Scientist: What is the target?

Colleague: A restriction endonuclease, or possibly one domain of it, from an unclassified Candidatus Kentron. The site spans a largely hydrophobic patch of strands and helices, edged by loops and acidic residues.

Scientist: The target sequence is MAKFLPEGESITKCAIQTTNGLKVADVAWASKGFFRHQPLQQDPFEVAPDICAEIVSPGNSAAEMEQKIAAYLQQGALEVWLVDLQGNCRFFNRAGEQNETAFRIIDEACKDLRKDIPR

The starting binder, a 68-residue minibinder with two helices, is SRREELERLKRFYKRRMRRLERERRELRRRYGGRDDEEFRREEEELDRALLKTFMDLIGVVVQLRRLQ

Co-folded model of the target and the binder:
Amino acid sequence: MAKFLPEGESITKCAIQTTNGLKVADVAWASKGFFRHQPLQQDPFEVAPDICAEIVSPGNSAAEMEQKIAAYLQQGALEVWLVDLQGNCRFFNRAGEQNETAFRIIDEACKDLRKDIPR
Amino acid sequence: SRREELERLKRFYKRRMRRLERERRELRRRYGGRDDEEFRREEEELDRALLKTFMDLIGVVVQLRRLQ
Repeated sequence: MAKFLPEGESITKCAIQTTNGLKVADVAWASKGFFRHQPLQQDPFEVAPDICAEIVSPGNSAAEMEQKIAAYLQQGALEVWLVDLQGNCRFFNRAGEQNETAFRIIDEACKDLRKDIPR
Repeated sequence: SRREELERLKRFYKRRMRRLERERRELRRRYGGRDDEEFRREEEELDRALLKTFMDLIGVVVQLRRLQ
């Protein structure tokens, strides 16, 4: 059964204060509840959006990726996605790496990522 | 330029995300918490479109990263 995406909006370059320092998610889906739990004037946010996506490039270390995944999940993210420059996706939740997102439709769209961008 | 085209696409997908989210809110208001097959089908279609568009936005951001 496909999981419904929470009502909200997308954010690019979403800054999140975590216990391991400030982290910036490349793309995030922030639920309506996310905005209600933020203090006025808060920048960065103290709660991670429901989905935090990180674009991984050759300059990123495995340790850096692991820190971000853990930090976002600890701050409330339901899933963290790692997307490489070829469009390959990896999905993580509190149980660890998963073979697919809880949102199955997203996994199919990820396979078509490069086809949807003009060259 | 390629960068300018990608920036336009980023804005386009962000706007589409906002539109689809408005439609989803309106759908839920119209059905008032009912759980019938027609509502479920429409909600699934909107959710699928939202997820697809979210992935399209991610794809644009990936391509912008490749230009840096």

How should I read the results?

Colleague: All structures and binding effects here are computed, with none measured experimentally. Each mutant is compared with the parent sequence, the best design so far.

Scientist: What do the binder substitutions D47Q, G59F and R66K do?

Colleague: Their predicted effect is negative. Originally, D47 rests against target F4, G59 grazes target L113 and I117, and R66 meets target L85. The mutant has no reliable placement, so the cause is unclear.

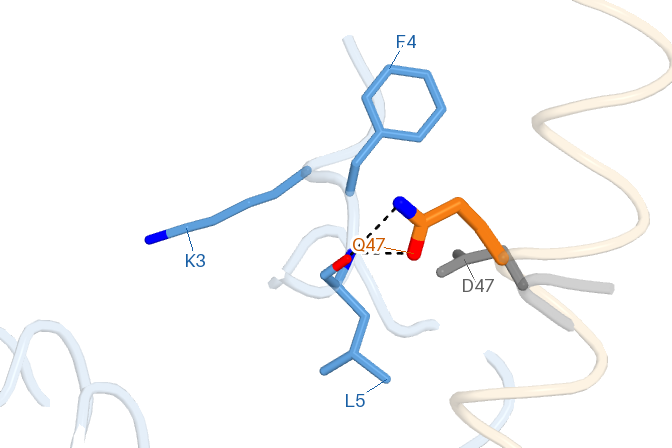
D47Q near target K3, F4 and L5, with the old side chain gray, the new one orange and target residues blue. Each close-up shows one of several predicted models, with close polar atoms joined by dashes; the description keeps to bonds found in a majority of the models.

Scientist: And R2F, R25H and V61M?

Colleague: The predicted effect is negative. R2 normally hydrogen-bonds to the target's P118 backbone, R25 pairs with its E7, and V61 touches its V27 and I55. Losing charge pairing might matter, but the mutant's position is too uncertain to tell.

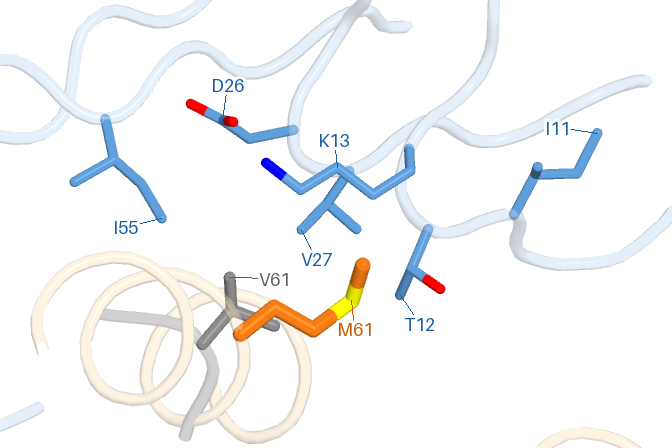
V61M laid onto the earlier pose, near target T12, D26, V27 and I55.

Scientist: What about E21Q, D47Q and D56N?

Colleague: The predicted effect is strongly positive, making this the parent sequence. E21 and D56 sat near the target's acidic E7 and D116, so neutral amides plausibly relieve repulsion. Q21 keeps a hydrogen bond to the target's G8 backbone, while Q47 adds one to its L5 backbone. No substitution can take sole credit.

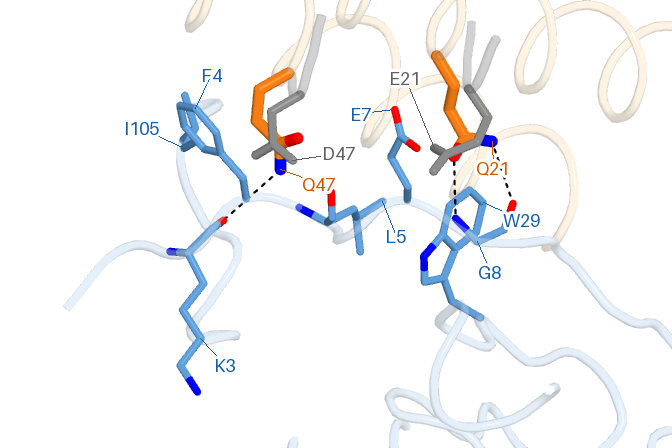
E21Q and D47Q among target F4, L5, E7, G8 and W29.

Scientist: How do E38A and L51G fare?

Colleague: They have a positive predicted effect and are carried forward. Binder position 38 has no lasting contact either way. L51 lay against target L5 and F103, whereas glycine only brushes the surface. Elsewhere, binder R66 gains hydrogen bonds to the target's P118 and R119 backbone, while R2 loses its bond to P118. Removing bulk may let the helix settle differently.

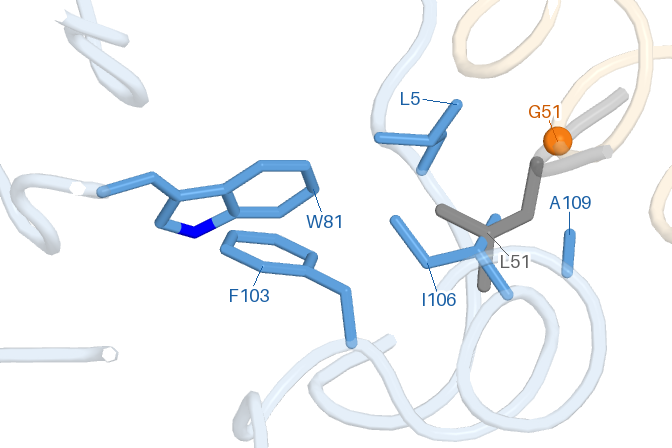
L51G near target L5, F103, I106 and A109.

Scientist: What happens with Q21N and E44D?

Colleague: The predicted effect is negative. On the target, N21 still bonds to G8 but loses W29, perhaps through shorter reach. D44, replacing a marginal contact, forms a salt bridge with target R104, but binder R48 now sits near that like charge.

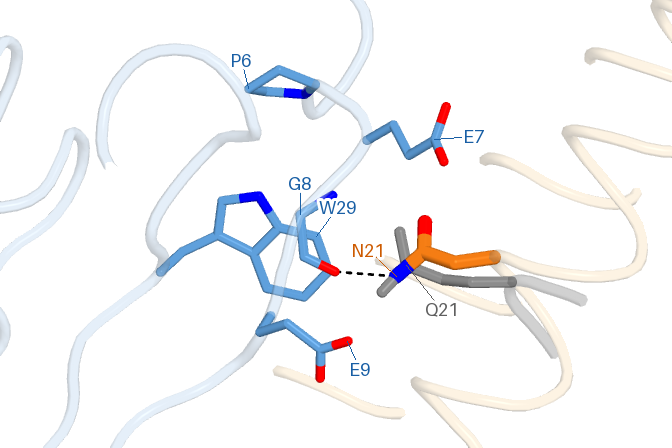
Q21N beside target E7, G8 and W29.

Scientist: And T53A with G59F?

Colleague: That pair is negative in the predictions. Binder position 53 stays off the interface. G59 only skimmed target L113, but F59 meets target S10, V27, W29 and W81 in a different binding pose. The ring may not fit the original arrangement.

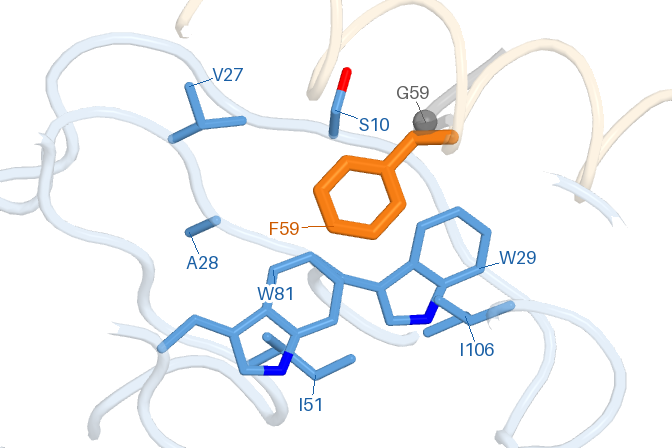
G59F near target S10, V27, W29 and W81, with the old binder laid onto the new pose.

Scientist: What do E44H and R65N do?

Colleague: They have a negative predicted effect. H44 gains packing against target F4. R65, however, made a salt bridge to target D26, a hydrogen bond to the target's I55 backbone, and packing against its I55 and L85. The short, neutral N65 keeps only the I55 packing, a likely cost.

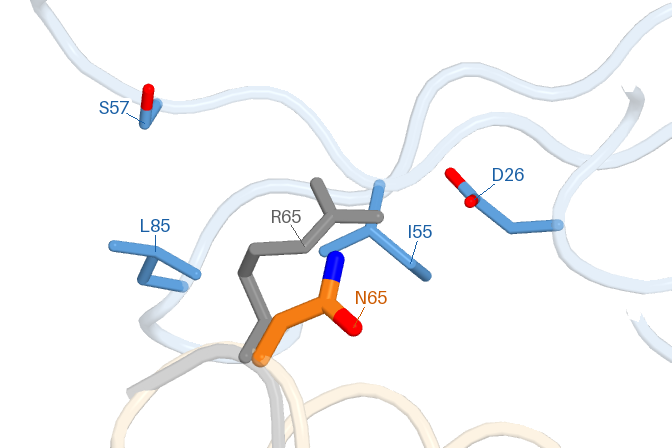
R65N near target D26, I55 and L85.

Scientist: How about E43Y and R65L?

Colleague: The predicted effect is negative. Y43 loses glutamate's contact with target F4. L65 still touches target I55, but a hydrocarbon side chain can supply neither arginine's salt bridge nor its hydrogen bond.

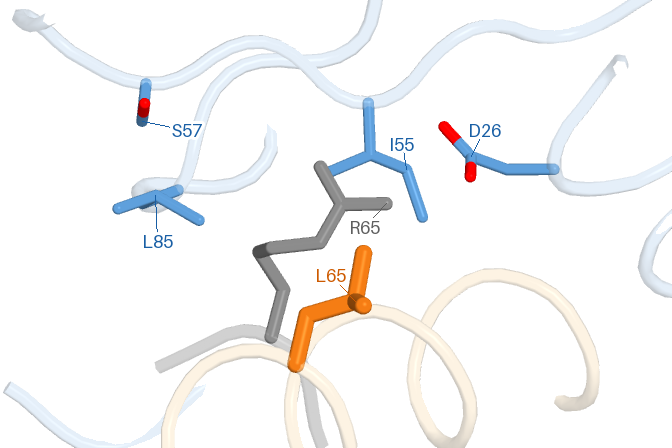
R65L near target D26, I55 and L85.

Scientist: And Q21D, F54Q and R65I?

Colleague: Here the predicted effect is strongly negative, with no dependable pose. In the parent sequence, F54 nestles among target S10, V27, A28, W29 and W81, a setting that probably suits polar glutamine poorly. Q21 and R65 change too, so the blame cannot be divided.

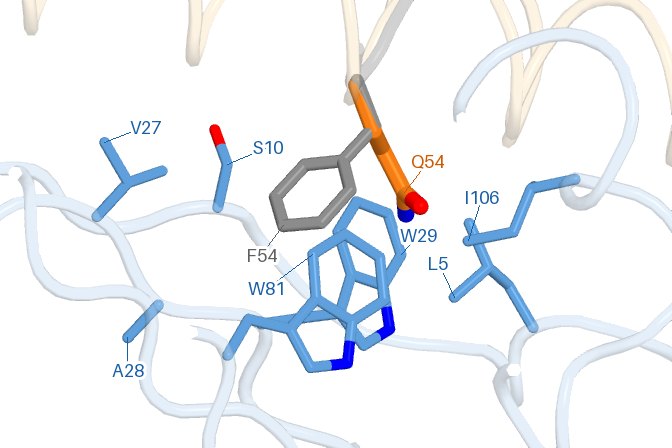
F54Q laid onto the earlier pose, near target S10, V27, A28, W29 and W81.

Scientist: What comes of Q21Y and K52T?

Colleague: A large negative effect is predicted. Y21 hydrogen-bonds to target W29 and the P6 backbone, in place of glutamine's bond to G8. T52 gives up lysine's salt bridge with target D116, and binder K14 and M17 lose packing. The new bonds apparently do not compensate.

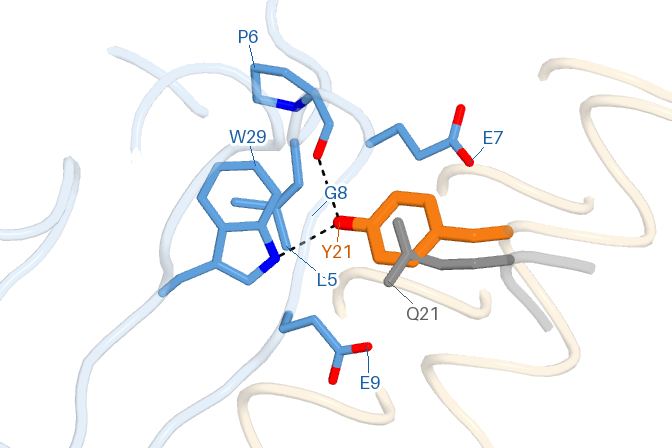
Q21Y among target P6, E7, G8 and W29.

Scientist: What about E44R, K52R and R65K?

Colleague: Their predicted effect is negative. R44 reaches target F4, but R52 touches target I106 instead of pairing with D116. K65 keeps the bridge to target D26 while losing the backbone bond and L85 contact. Preserving charge at 52 and 65 seems insufficient without the right geometry.

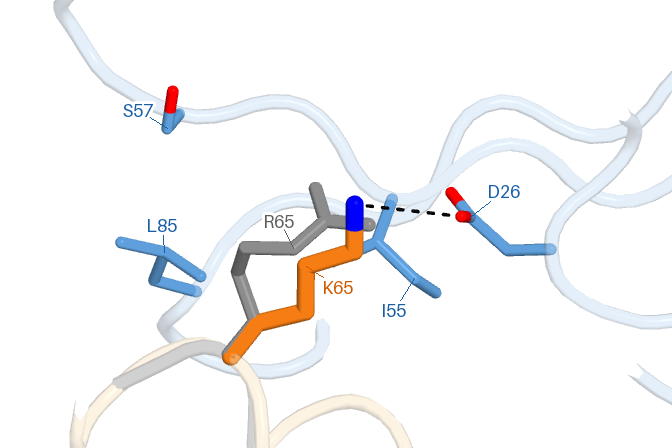
R65K near target D26, I55 and L85.

Scientist: And Q21W with Q47Y?

Colleague: The predicted effect is sharply negative. W21 spreads over target L5, P6, E7 and W29, and Y47 stays against target F4. However, both glutamines' hydrogen bonds to the target backbone disappear, and the binder shifts. This loop seems to favor well-placed amides over aromatic bulk.

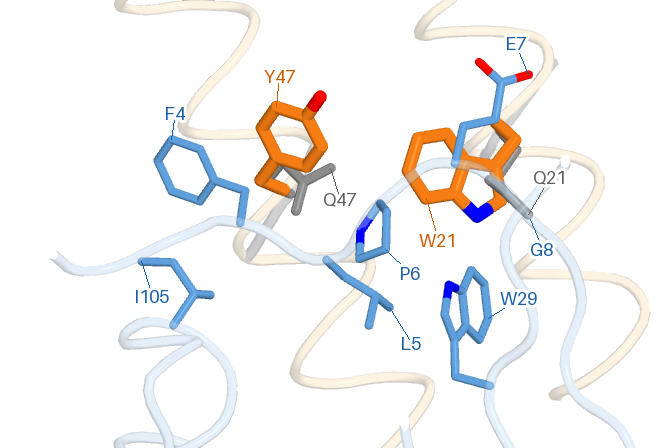
Q21W and Q47Y near target F4, L5, P6, E7, G8 and W29.

Scientist: How do R18K, V62I and R65M compare?

Colleague: Their predicted effect is negative. I62 keeps valine's target partners, I55, L85 and I117. K18 still touches target E9 but loses the salt bridge, and M65 retains only packing on target I55. The lost polar contacts are the likelier explanation.

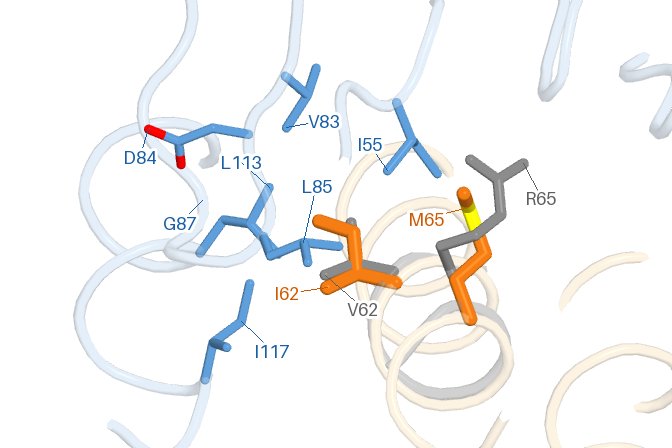
V62I and R65M near target I55, L85 and I117.

Scientist: What about Q21D, L57S and V61H?

Colleague: The prediction is a negative effect. D21 loses the bond to target G8 and puts an acid near target E7. Binder S57 drops leucine's packing on target T12 and V27, although H61 adds T12 to valine's V27 contact.

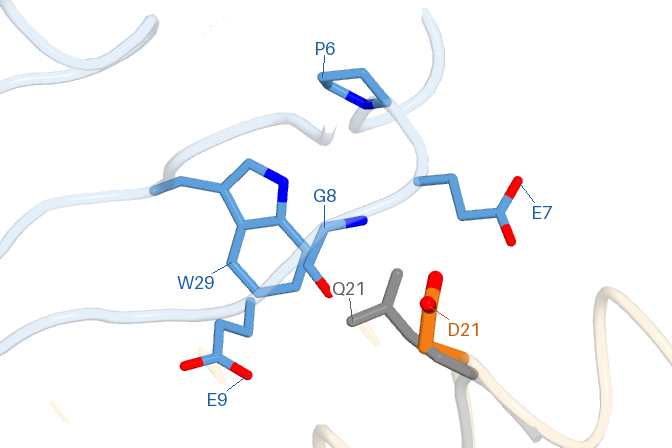
Q21D beside target E7, G8 and W29.

Scientist: And M17I with F54M?

Colleague: Together they have a negative predicted effect. Binder residue 17 moves from target S10 to W29. M54 keeps target V27 and W29 but loses S10, A28 and W81, suggesting that a flexible chain fills this space less well than a flat ring.

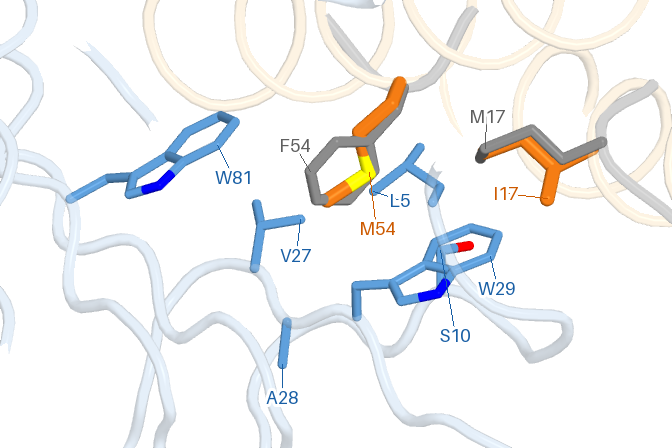
F54M and M17I near target S10, V27, A28, W29 and W81.

Scientist: What do R2S, R48K and L57A do?

Colleague: The predicted effect is about neutral, so the parent sequence stays. S2 loses only a glancing contact with target P118, and K48 touches target I105 as arginine did. A57 loses target T12 and V27, but binder K14 trades T12 for bonds to target E9 and S10, possibly compensating.

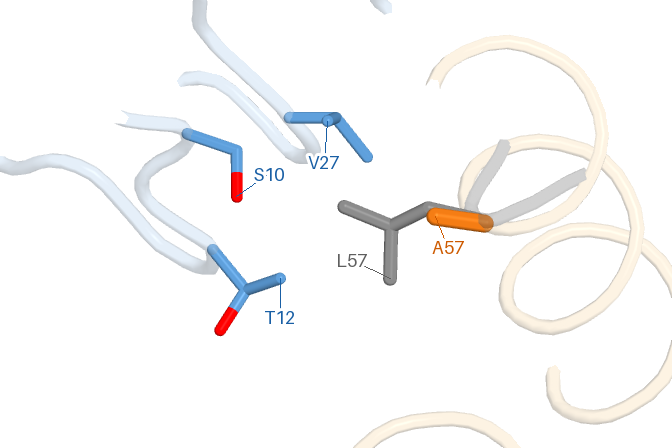
L57A near target S10, T12 and V27.

Scientist: Which design is best overall?

Colleague: The one carrying E21Q, E38A, D47Q, L51G and D56N. Its modelled interface is confident, and it is predicted to be far better than the start.

Its sequence is SRREELERLKRFYKRRMRRLQRERRELRRRYGGRDDEAFRREEEELQRALGKTFMNLIGVVVQLRRLQ

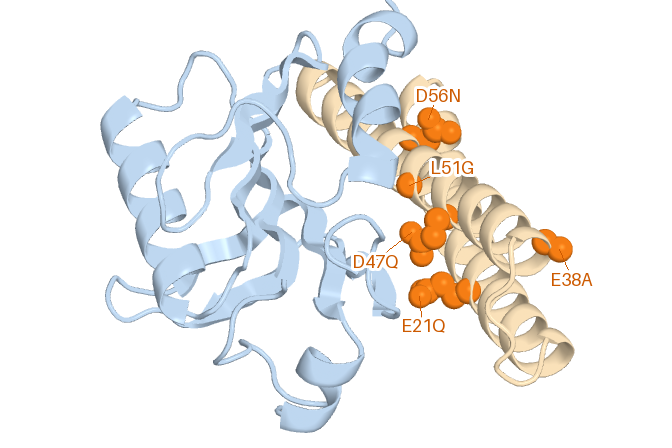
The final complex, with the target pale blue, the binder pale orange and side chains that differ from the start as orange spheres.

Scientist: So what does this target want from a binder?

Colleague: The predictions favor a hydrophobic center, with binder F54, M55, I58 and V62 covering the target surface around V27, W29, W81 and L85. Around it, they favor glutamines at binder positions 21 and 47 to bond with the target's G8 and L5 backbone. Positive side chains suit the acidic rim: binder R65 for target D26, K52 for D116, R18 for E9, and R25 and R28 for E7. Glycine is accommodated at binder position 51, and positions 2, 48 and 57 appear to allow some change.

The predictions argue against acids facing target E7 or D116, shorter or aromatic residues at binder position 21, phenylalanine at 59, and replacing F54 or R65. Every mutant combines substitutions, so these preferences for individual positions remain inferences.